The target is a putative two-component system response regulator from Fulvivirga.

Target sequence: MKKKILVIDDDEAMRWLIKKMLEKEYTVDVFSHVANALKHMNQYGHPDVIVTDIHLPVIDGKDFLSNLKTNGLYSAIPVVVISSFKDEQTKSACLEAGADDYIMKPFNPEKLIERINNIINNKRKENTLIR

Starting minibinder: GLERVFKIITEGSEEEAREVVKKVRESGDERLINATIRLIKYMIQMAEIDPEYFERMFPDADLEKKKERLKKLLQ

Folding the sequences together gives this model.
């Protein structure tokens, strides 16, 4: 069974591109708004990784990230933030709020896949007490 | 949709790429038009940050010619 990636980005081209790149290896659900992503997780369970843009309509993406990491239902889900490279102050704030990775746009899709694989593999290793 | 546009831009001739973008612009579908333009801009940006990946995505023709072709699609 493929691992599940949930993607939030208000840019349709970016949502399409991320889904296209990841769907061979992962089950990918994409959303343009935080509200729809939260509704999906409530109805169908949580993903293995969340990939989210920080510049989202209506809601401050840093507030969204903080809410995820303080919510007992979602706090264990790794979060990869994607953003333009001009957001260095945002990068620091996202990492302090608990983001597991921060990737600047534009990005090489192979590197995104590698980052997600590393997060998933590290989670497995942390759950193993004996080799 | 975007999958067909992407395939034609990456795998088709220069004329085919111009025609598909022209058809998108003439469609009146503002959502598809905007998404197409943003996808083309992303491909140009990718060519600058990771030329090796960009060349695998467009396996024929010179990198600079590919970039110029994409820029012409934007007008």
């Amino acid at each position: 069974m493929k691992k599940k990636i949930l993607v939030i980005d208000d840019d349709e081209a970016m949502r399409w591109l991320i889904k296209k790149m990841l769907e061979k290896e992962y089950t990918v659900d994409v959303f343009s708004h935080v509200a729809n992503a939260l509704k999906h997780m409530n109805q169908y369970g949580h993903p293995d990784v969340i990939v989210t843009d920080i510049h989202l309509p209506v809601i401050d993406g840093k507030d969204f990230l903080s809410n995820l990491k303080t919510n007992g239902l979602y706090s264990a889900i790794p979060v990869v933030v994607i953003s333009s490279f001009k957001d260095e102050q945002t990068k620091s704030a996202c990492l302090e709020a608990g983001a597991d990775d921060y990737i600047m746009k534009p990005f090489n899709p192979e590197k995104l896949i590698e980052r997600i694989n590393n997060i998933i593999n590290n989670k497995r290793k942390e759950n193993t007490l004996i080799r | 949709g975007l999958e067909r546009v992407f395939k034609i831009i990456t795998e088709g001739s220069e004329e085919e790429a111009r025609e598909v973008v022209k058809k998108v612009r003439e469609s009146g579908d503002e959502r598809l038009i905007n998404a197409t333009i943003r996808l083309i801009k992303y491909m140009i940006q990718m060519a600058e940050i990771d030329p090796e990946y960009f060349e695998r995505m467009f396996p024929d023709a010179d990198l600079e010619k590919k970039k110029e072709r994409l820029k012409k699609l934007l007008q």

Every structure and every effect we discuss is a computer prediction, with nothing measured in the laboratory.

We begin by changing isoleucine 49 to methionine, in the binder's third helix, and the design comes out ahead in the prediction. Ile49 rests against the target's loop residues Pro106 and Phe107; the longer, more flexible methionine also reaches Asn108. The whole binder resettles, too: its Leu2 and Phe6 pick up the target's Glu12, while its Leu39 leaves Trp16. The gain may therefore reflect both reach and the new seating. This design becomes the parent, the one on which we build.

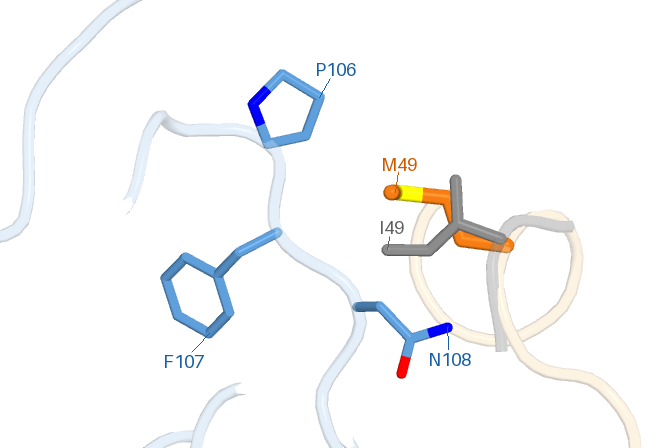
Isoleucine 49 to methionine beside the target's Pro106, Phe107 and Asn108, with the old binder laid onto the new pose, the old side chain gray, the new one orange and target residues blue. These views use one predicted model apiece and draw its polar contacts as dashes; the discussion ignores those that don't recur across predictions.

Next door, in a binder loop, aspartate 50 to asparagine is predicted to improve binding. The aspartate hydrogen-bonds to the backbone of the target's Glu110, but holds a negative charge near that acidic side chain. Asparagine is similar in size and neutral, and it hydrogen-bonds to both Asn108 and Glu110. Relief of charge repulsion is a likely explanation. Asn50 joins Met49 in the parent.

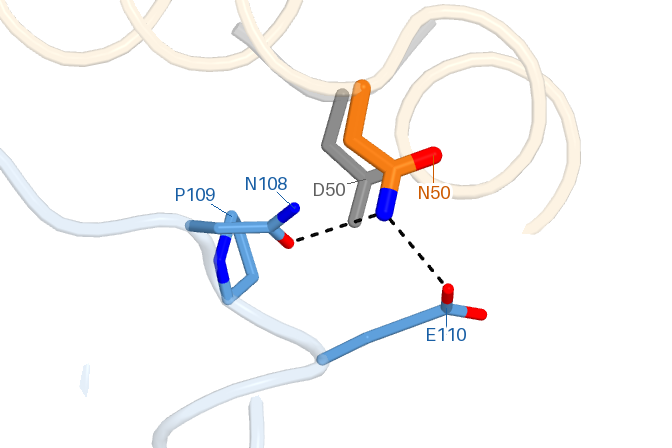
Aspartate 50 to asparagine, with the target's Asn108, Pro109 and Glu110.

At the same position, asparagine 50 to arginine comes out behind. A positive charge might seem a natural partner for the target's Glu110, yet no salt bridge forms. Arginine still touches Asn108 but gives up the hydrogen bonds, which suggests that this spot suits a short, neutral polar group. We keep asparagine.

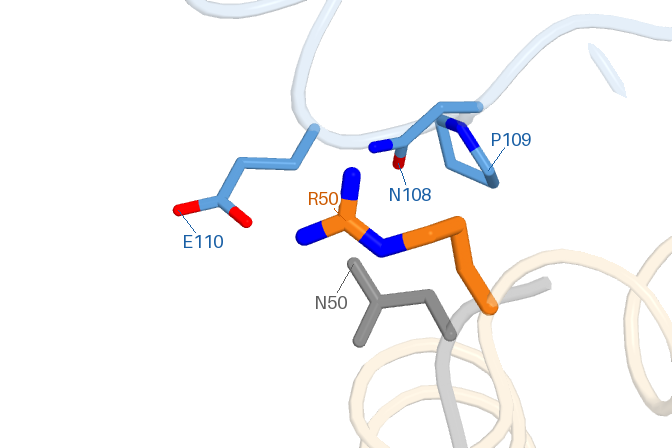
Asparagine 50 to arginine, with the target's Asn108, Pro109 and Glu110.

Leucine 32 to isoleucine, in the binder's third helix, leaves the prediction about level. Neither side chain stays in touch with the target, so exchanging these similar hydrophobic residues has little to act on at the interface. The parent stands.

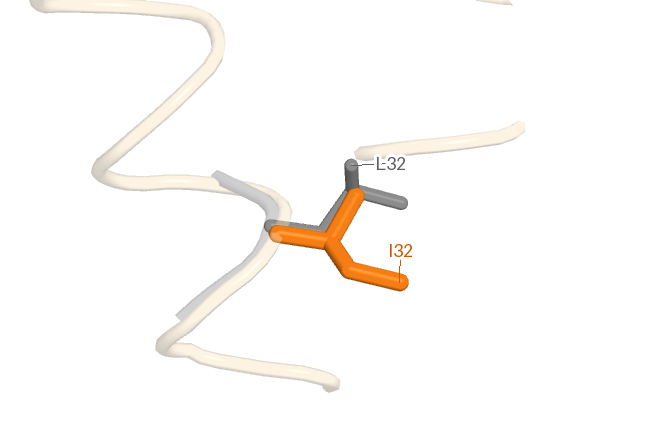
Leucine 32 to isoleucine, with no target residue near enough to draw.

Further along that helix, leucine 39 to phenylalanine makes no clear difference to predicted binding. Leucine lies against the target's Ala13 and Leu17. The ring keeps these and adds Trp16, while the binder's Ala35 loses touch with Glu12. The extra contact brings no net benefit, and leucine stays.

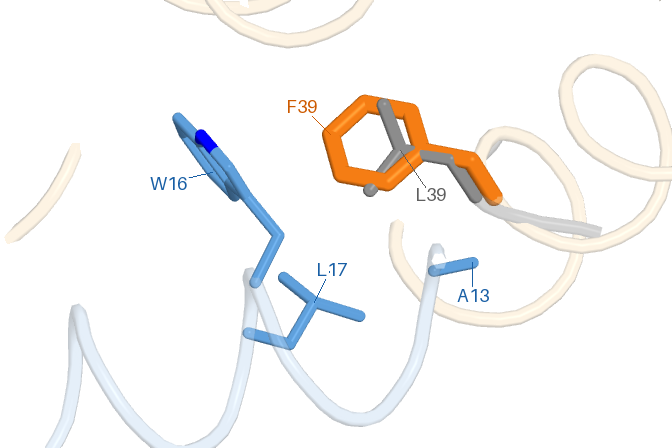
Leucine 39 to phenylalanine, with the target's Ala13, Trp16 and Leu17.

In the binder's first helix, glutamate 11 to glutamine comes out roughly even. Glutamate forms a salt bridge with the target's Lys20, whereas the neutral glutamine only grazes Lys20 and Trp16. That bridge apparently contributes little, as is common for charge pairs exposed to water. The substitution is not adopted.

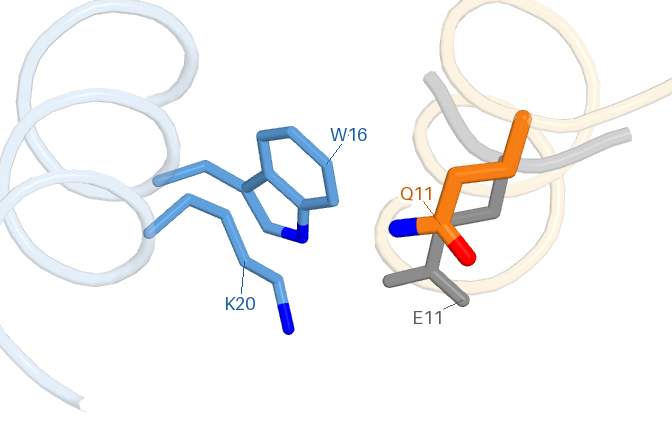
Glutamate 11 to glutamine, with the target's Trp16 and Lys20.

Back in the third helix, glutamine 45 to asparagine also leaves predicted binding essentially unchanged. Glutamine leans on the target's Pro106, and the shorter amide hardly reaches it. This contact seems to be a minor one, and the parent keeps Gln45.

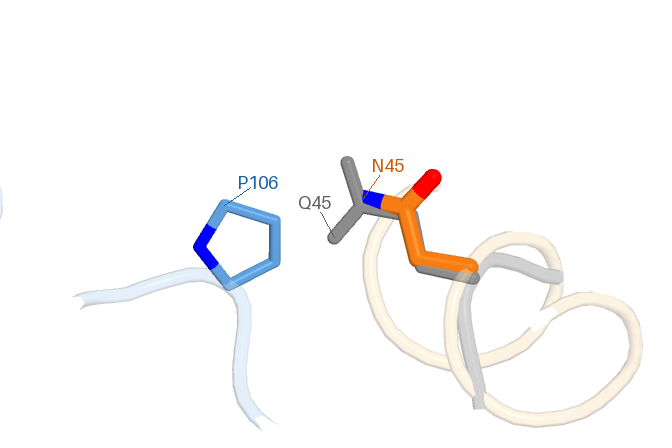
Glutamine 45 to asparagine, with the target's Pro106.

A turn away, tyrosine 42 to leucine is predicted to destabilize the complex. Tyrosine does double duty, covering the target's Ala13, Met14 and Leu17 while hydrogen-bonding to Asp11. Leucine retains the hydrophobic contacts but has no polar tip and loses Asp11; the binder's Arg38 also stops resting against that aspartate. The site probably rewards a ring with a hydroxyl, so Tyr42 remains.

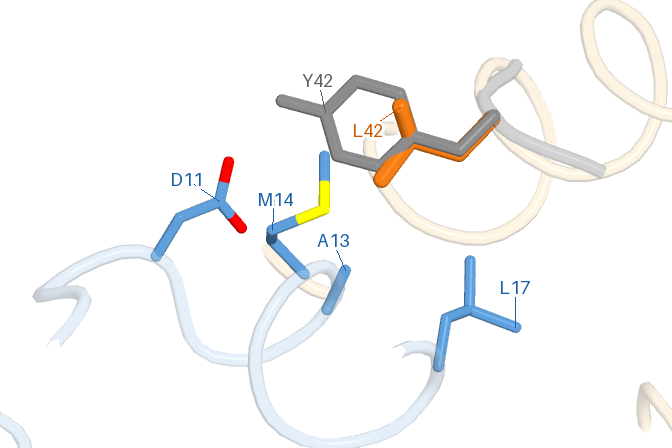
Tyrosine 42 to leucine, with the target's Asp11, Ala13, Met14 and Leu17.

This round takes tyrosine 53 to tryptophan, in the binder's fourth helix, and is predicted to stabilize the complex. Tyrosine meets the target's Met21, Pro109, Glu110 and Ile113. Tryptophan keeps these partners except Ile113, so the contacts alone do not explain the gain. Perhaps its broader ring covers the hydrophobic surface of Met21 and Pro109 more fully. The parent now carries Met49, Asn50 and Trp53.

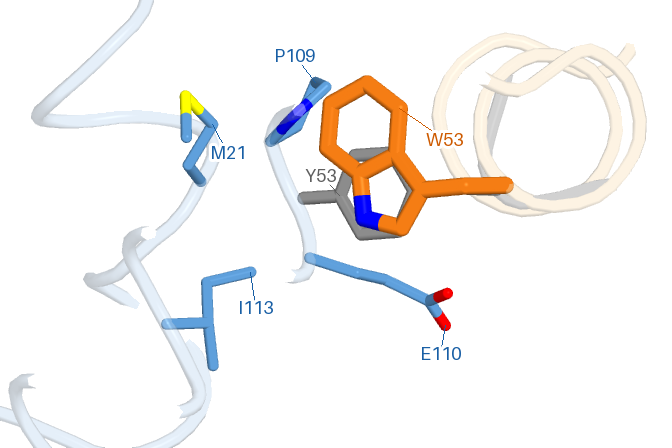
Tyrosine 53 to tryptophan, with the target's Met21, Pro109, Glu110 and Ile113.

In the same helix, arginine 56 to histidine comes out behind. Arginine makes a salt bridge with the target's Glu110, while histidine, shorter and mostly uncharged, makes no lasting contact. Losing the bridge is the likeliest cause, although the binder's Glu3 and Lys7 also slip off Trp16. Arg56 is retained.

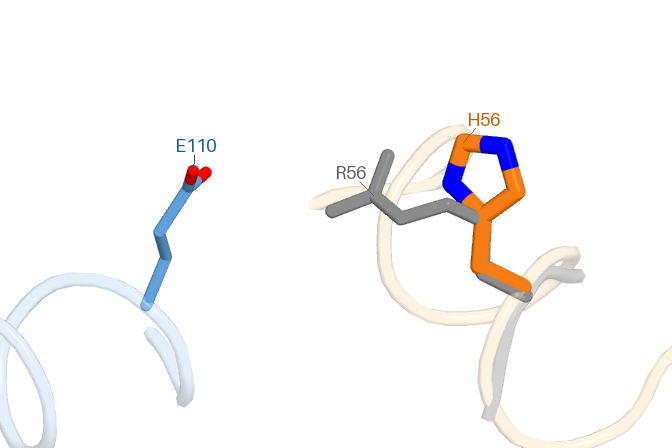
Arginine 56 to histidine, with the target's Glu110.

Returning to the binder's first helix, lysine 7 to leucine is predicted to impair binding. Both side chains lie against the target's Trp16, so the contacts offer no obvious reason. Lysine can lay its carbon chain along a ring while keeping its charged end in water, which may suit this position. We stay with the parent.

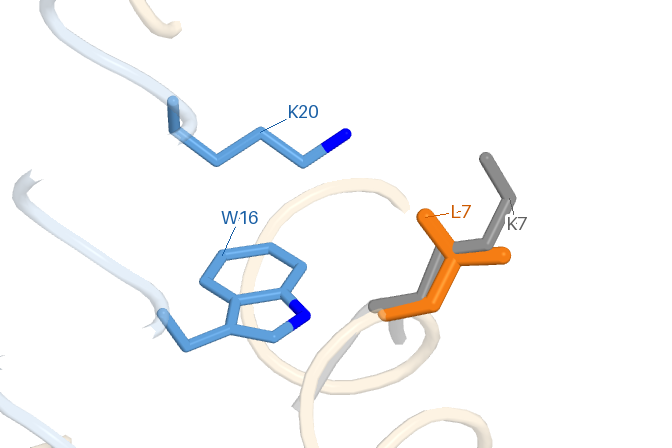
Lysine 7 to leucine, with the target's Trp16 and Lys20.

Lysine 7 to phenylalanine likewise falls behind in the prediction. The new ring touches the target's Trp16, just as lysine and leucine do. With both hydrophobic replacements trailing, lysine's charge or flexibility may matter more than added nonpolar surface. Lys7 stays.

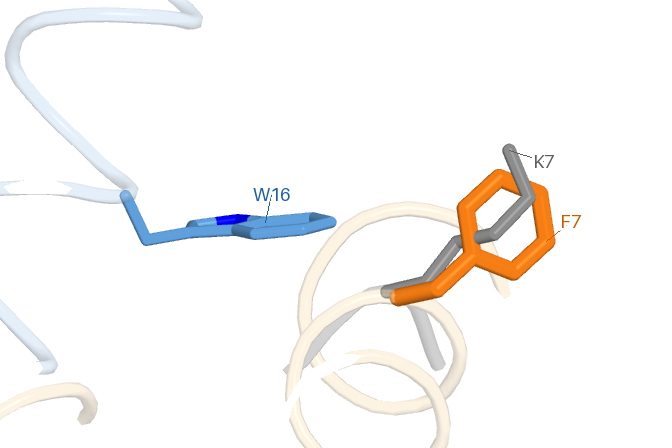
Lysine 7 to phenylalanine, with the target's Trp16.

Now leucine 39 to phenylalanine returns, on the parent containing Trp53, and it comes out far behind. As before, the ring adds the target's Trp16 to Ala13 and Leu17. This time the binder's Lys7 loses Trp16 and its Thr10 gains contact there, which hardly explains so large a drop. The Trp53 parent may have less room for extra bulk; a substitution that is neutral in one background need not be in another. Leucine is kept.

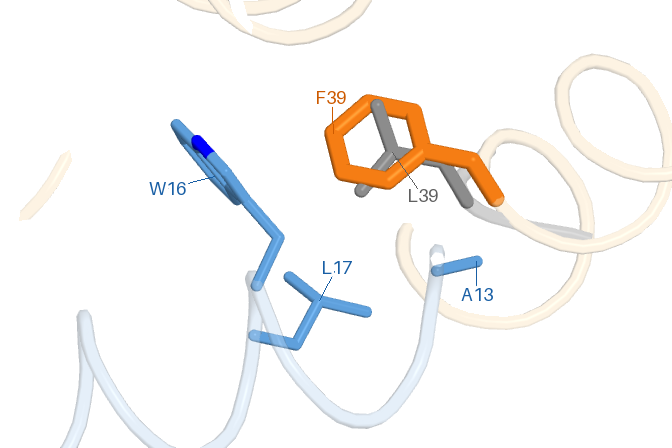
Leucine 39 to phenylalanine in the Trp53 parent, with the target's Ala13, Trp16 and Leu17.

In a loop after the binder's fourth helix, phenylalanine 58 to isoleucine is predicted to destabilize the complex. The ring reaches the target's Leu17, and the shorter, branched isoleucine does not hold that contact. Hydrophobic character seems insufficient without the reach, so the parent keeps Phe58.

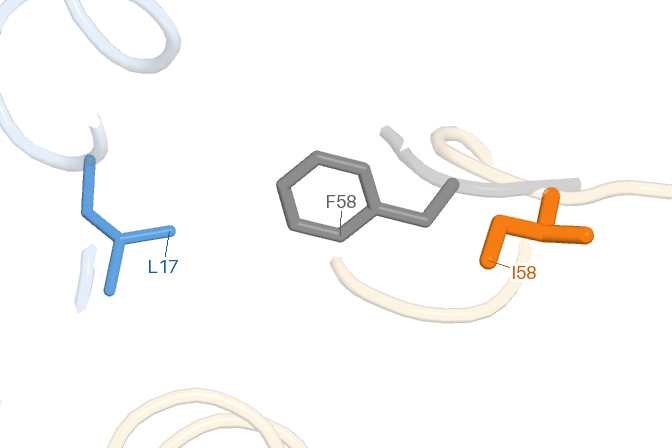
Phenylalanine 58 to isoleucine, with the target's Leu17.

Changing phenylalanine 6 to aspartate, in the binder's first helix, is predicted to impair binding severely. The ring spans the target's Glu12, Ala13 and Trp16, whereas aspartate holds only Trp16, albeit with a hydrogen bond. The binder's Lys7 also loses Trp16, and the salt bridges from its Glu11 to Lys20 and its Arg38 to Glu12 disappear. The ring may be seating this whole region, and it stays.

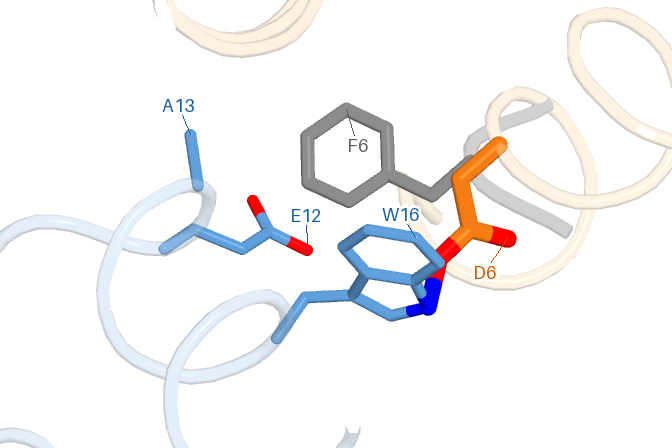
Phenylalanine 6 to aspartate, with the target's Glu12, Ala13 and Trp16.

With methionine 49 to arginine, the design comes out behind. Methionine lies along the target's Pro106, Phe107 and Asn108, but arginine only brushes Pro106, and the binder's neighboring Asn50 loses its hydrogen bond to Glu110. Length alone is apparently not enough: this largely nonpolar patch seems to prefer an uncharged chain. Met49 is retained.

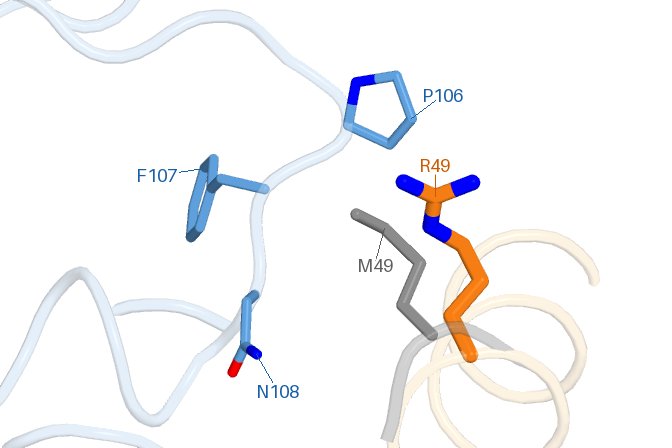
Methionine 49 to arginine, with the target's Pro106, Phe107 and Asn108.

Phenylalanine 6 to leucine lands far behind in the prediction. Like aspartate, leucine touches the target's Trp16 but misses Glu12 and Ala13, and the same supporting contacts from the binder's Lys7, Glu11 and Arg38 fall away. Since a hydrophobic replacement also fares so poorly, the size and flat shape of the ring are probably what count. The parent is unchanged.

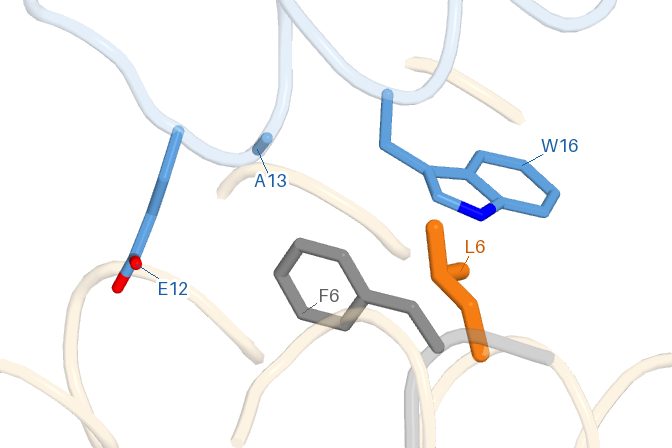
Phenylalanine 6 to leucine, with the target's Glu12, Ala13 and Trp16.

The best design overall thus combines isoleucine 49 to methionine, aspartate 50 to asparagine and tyrosine 53 to tryptophan. It comes out far ahead of the starting binder, with a confidently predicted interface.

Final sequence: GLERVFKIITEGSEEEAREVVKKVRESGDERLINATIRLIKYMIQMAEMNPEWFERMFPDADLEKKKERLKKLLQ

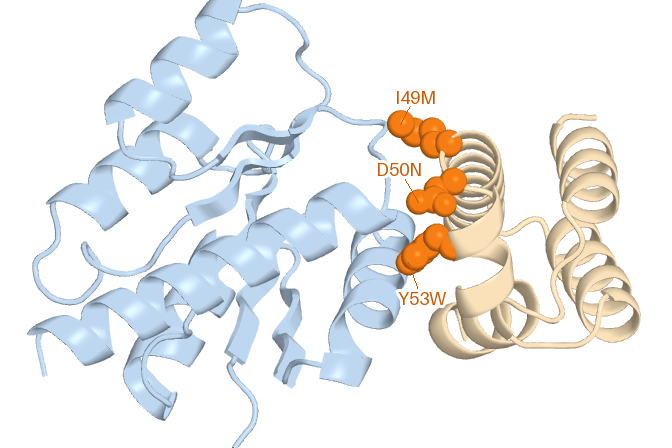
The final complex, with the target pale blue, the binder pale orange and the side chains that differ from the start as orange spheres.

So what does this target want? Along its helix bearing Ala13, Trp16 and Leu17, the predictions favor well-fitted rings from the binder: phenylalanine at 6, phenylalanine at 58, and tyrosine at 42, whose hydroxyl can reach the neighboring Asp11. Beside those they favor leucine at 39 and lysine at 7. Around the target's stretch from Pro106 to Glu110, they favor a flexible, nonpolar methionine at binder position 49, a small neutral amide at 50, a broad tryptophan at 53 and an arginine at 56 to pair with Glu110. Binder positions 11, 32 and 45 tolerate the conservative changes tried.

The predictions argue against giving up the rings at binder positions 6, 42 and 58, placing a charge at 49 or 50, shortening Arg56, making position 7 hydrophobic, or enlarging Leu39 once Trp53 is present.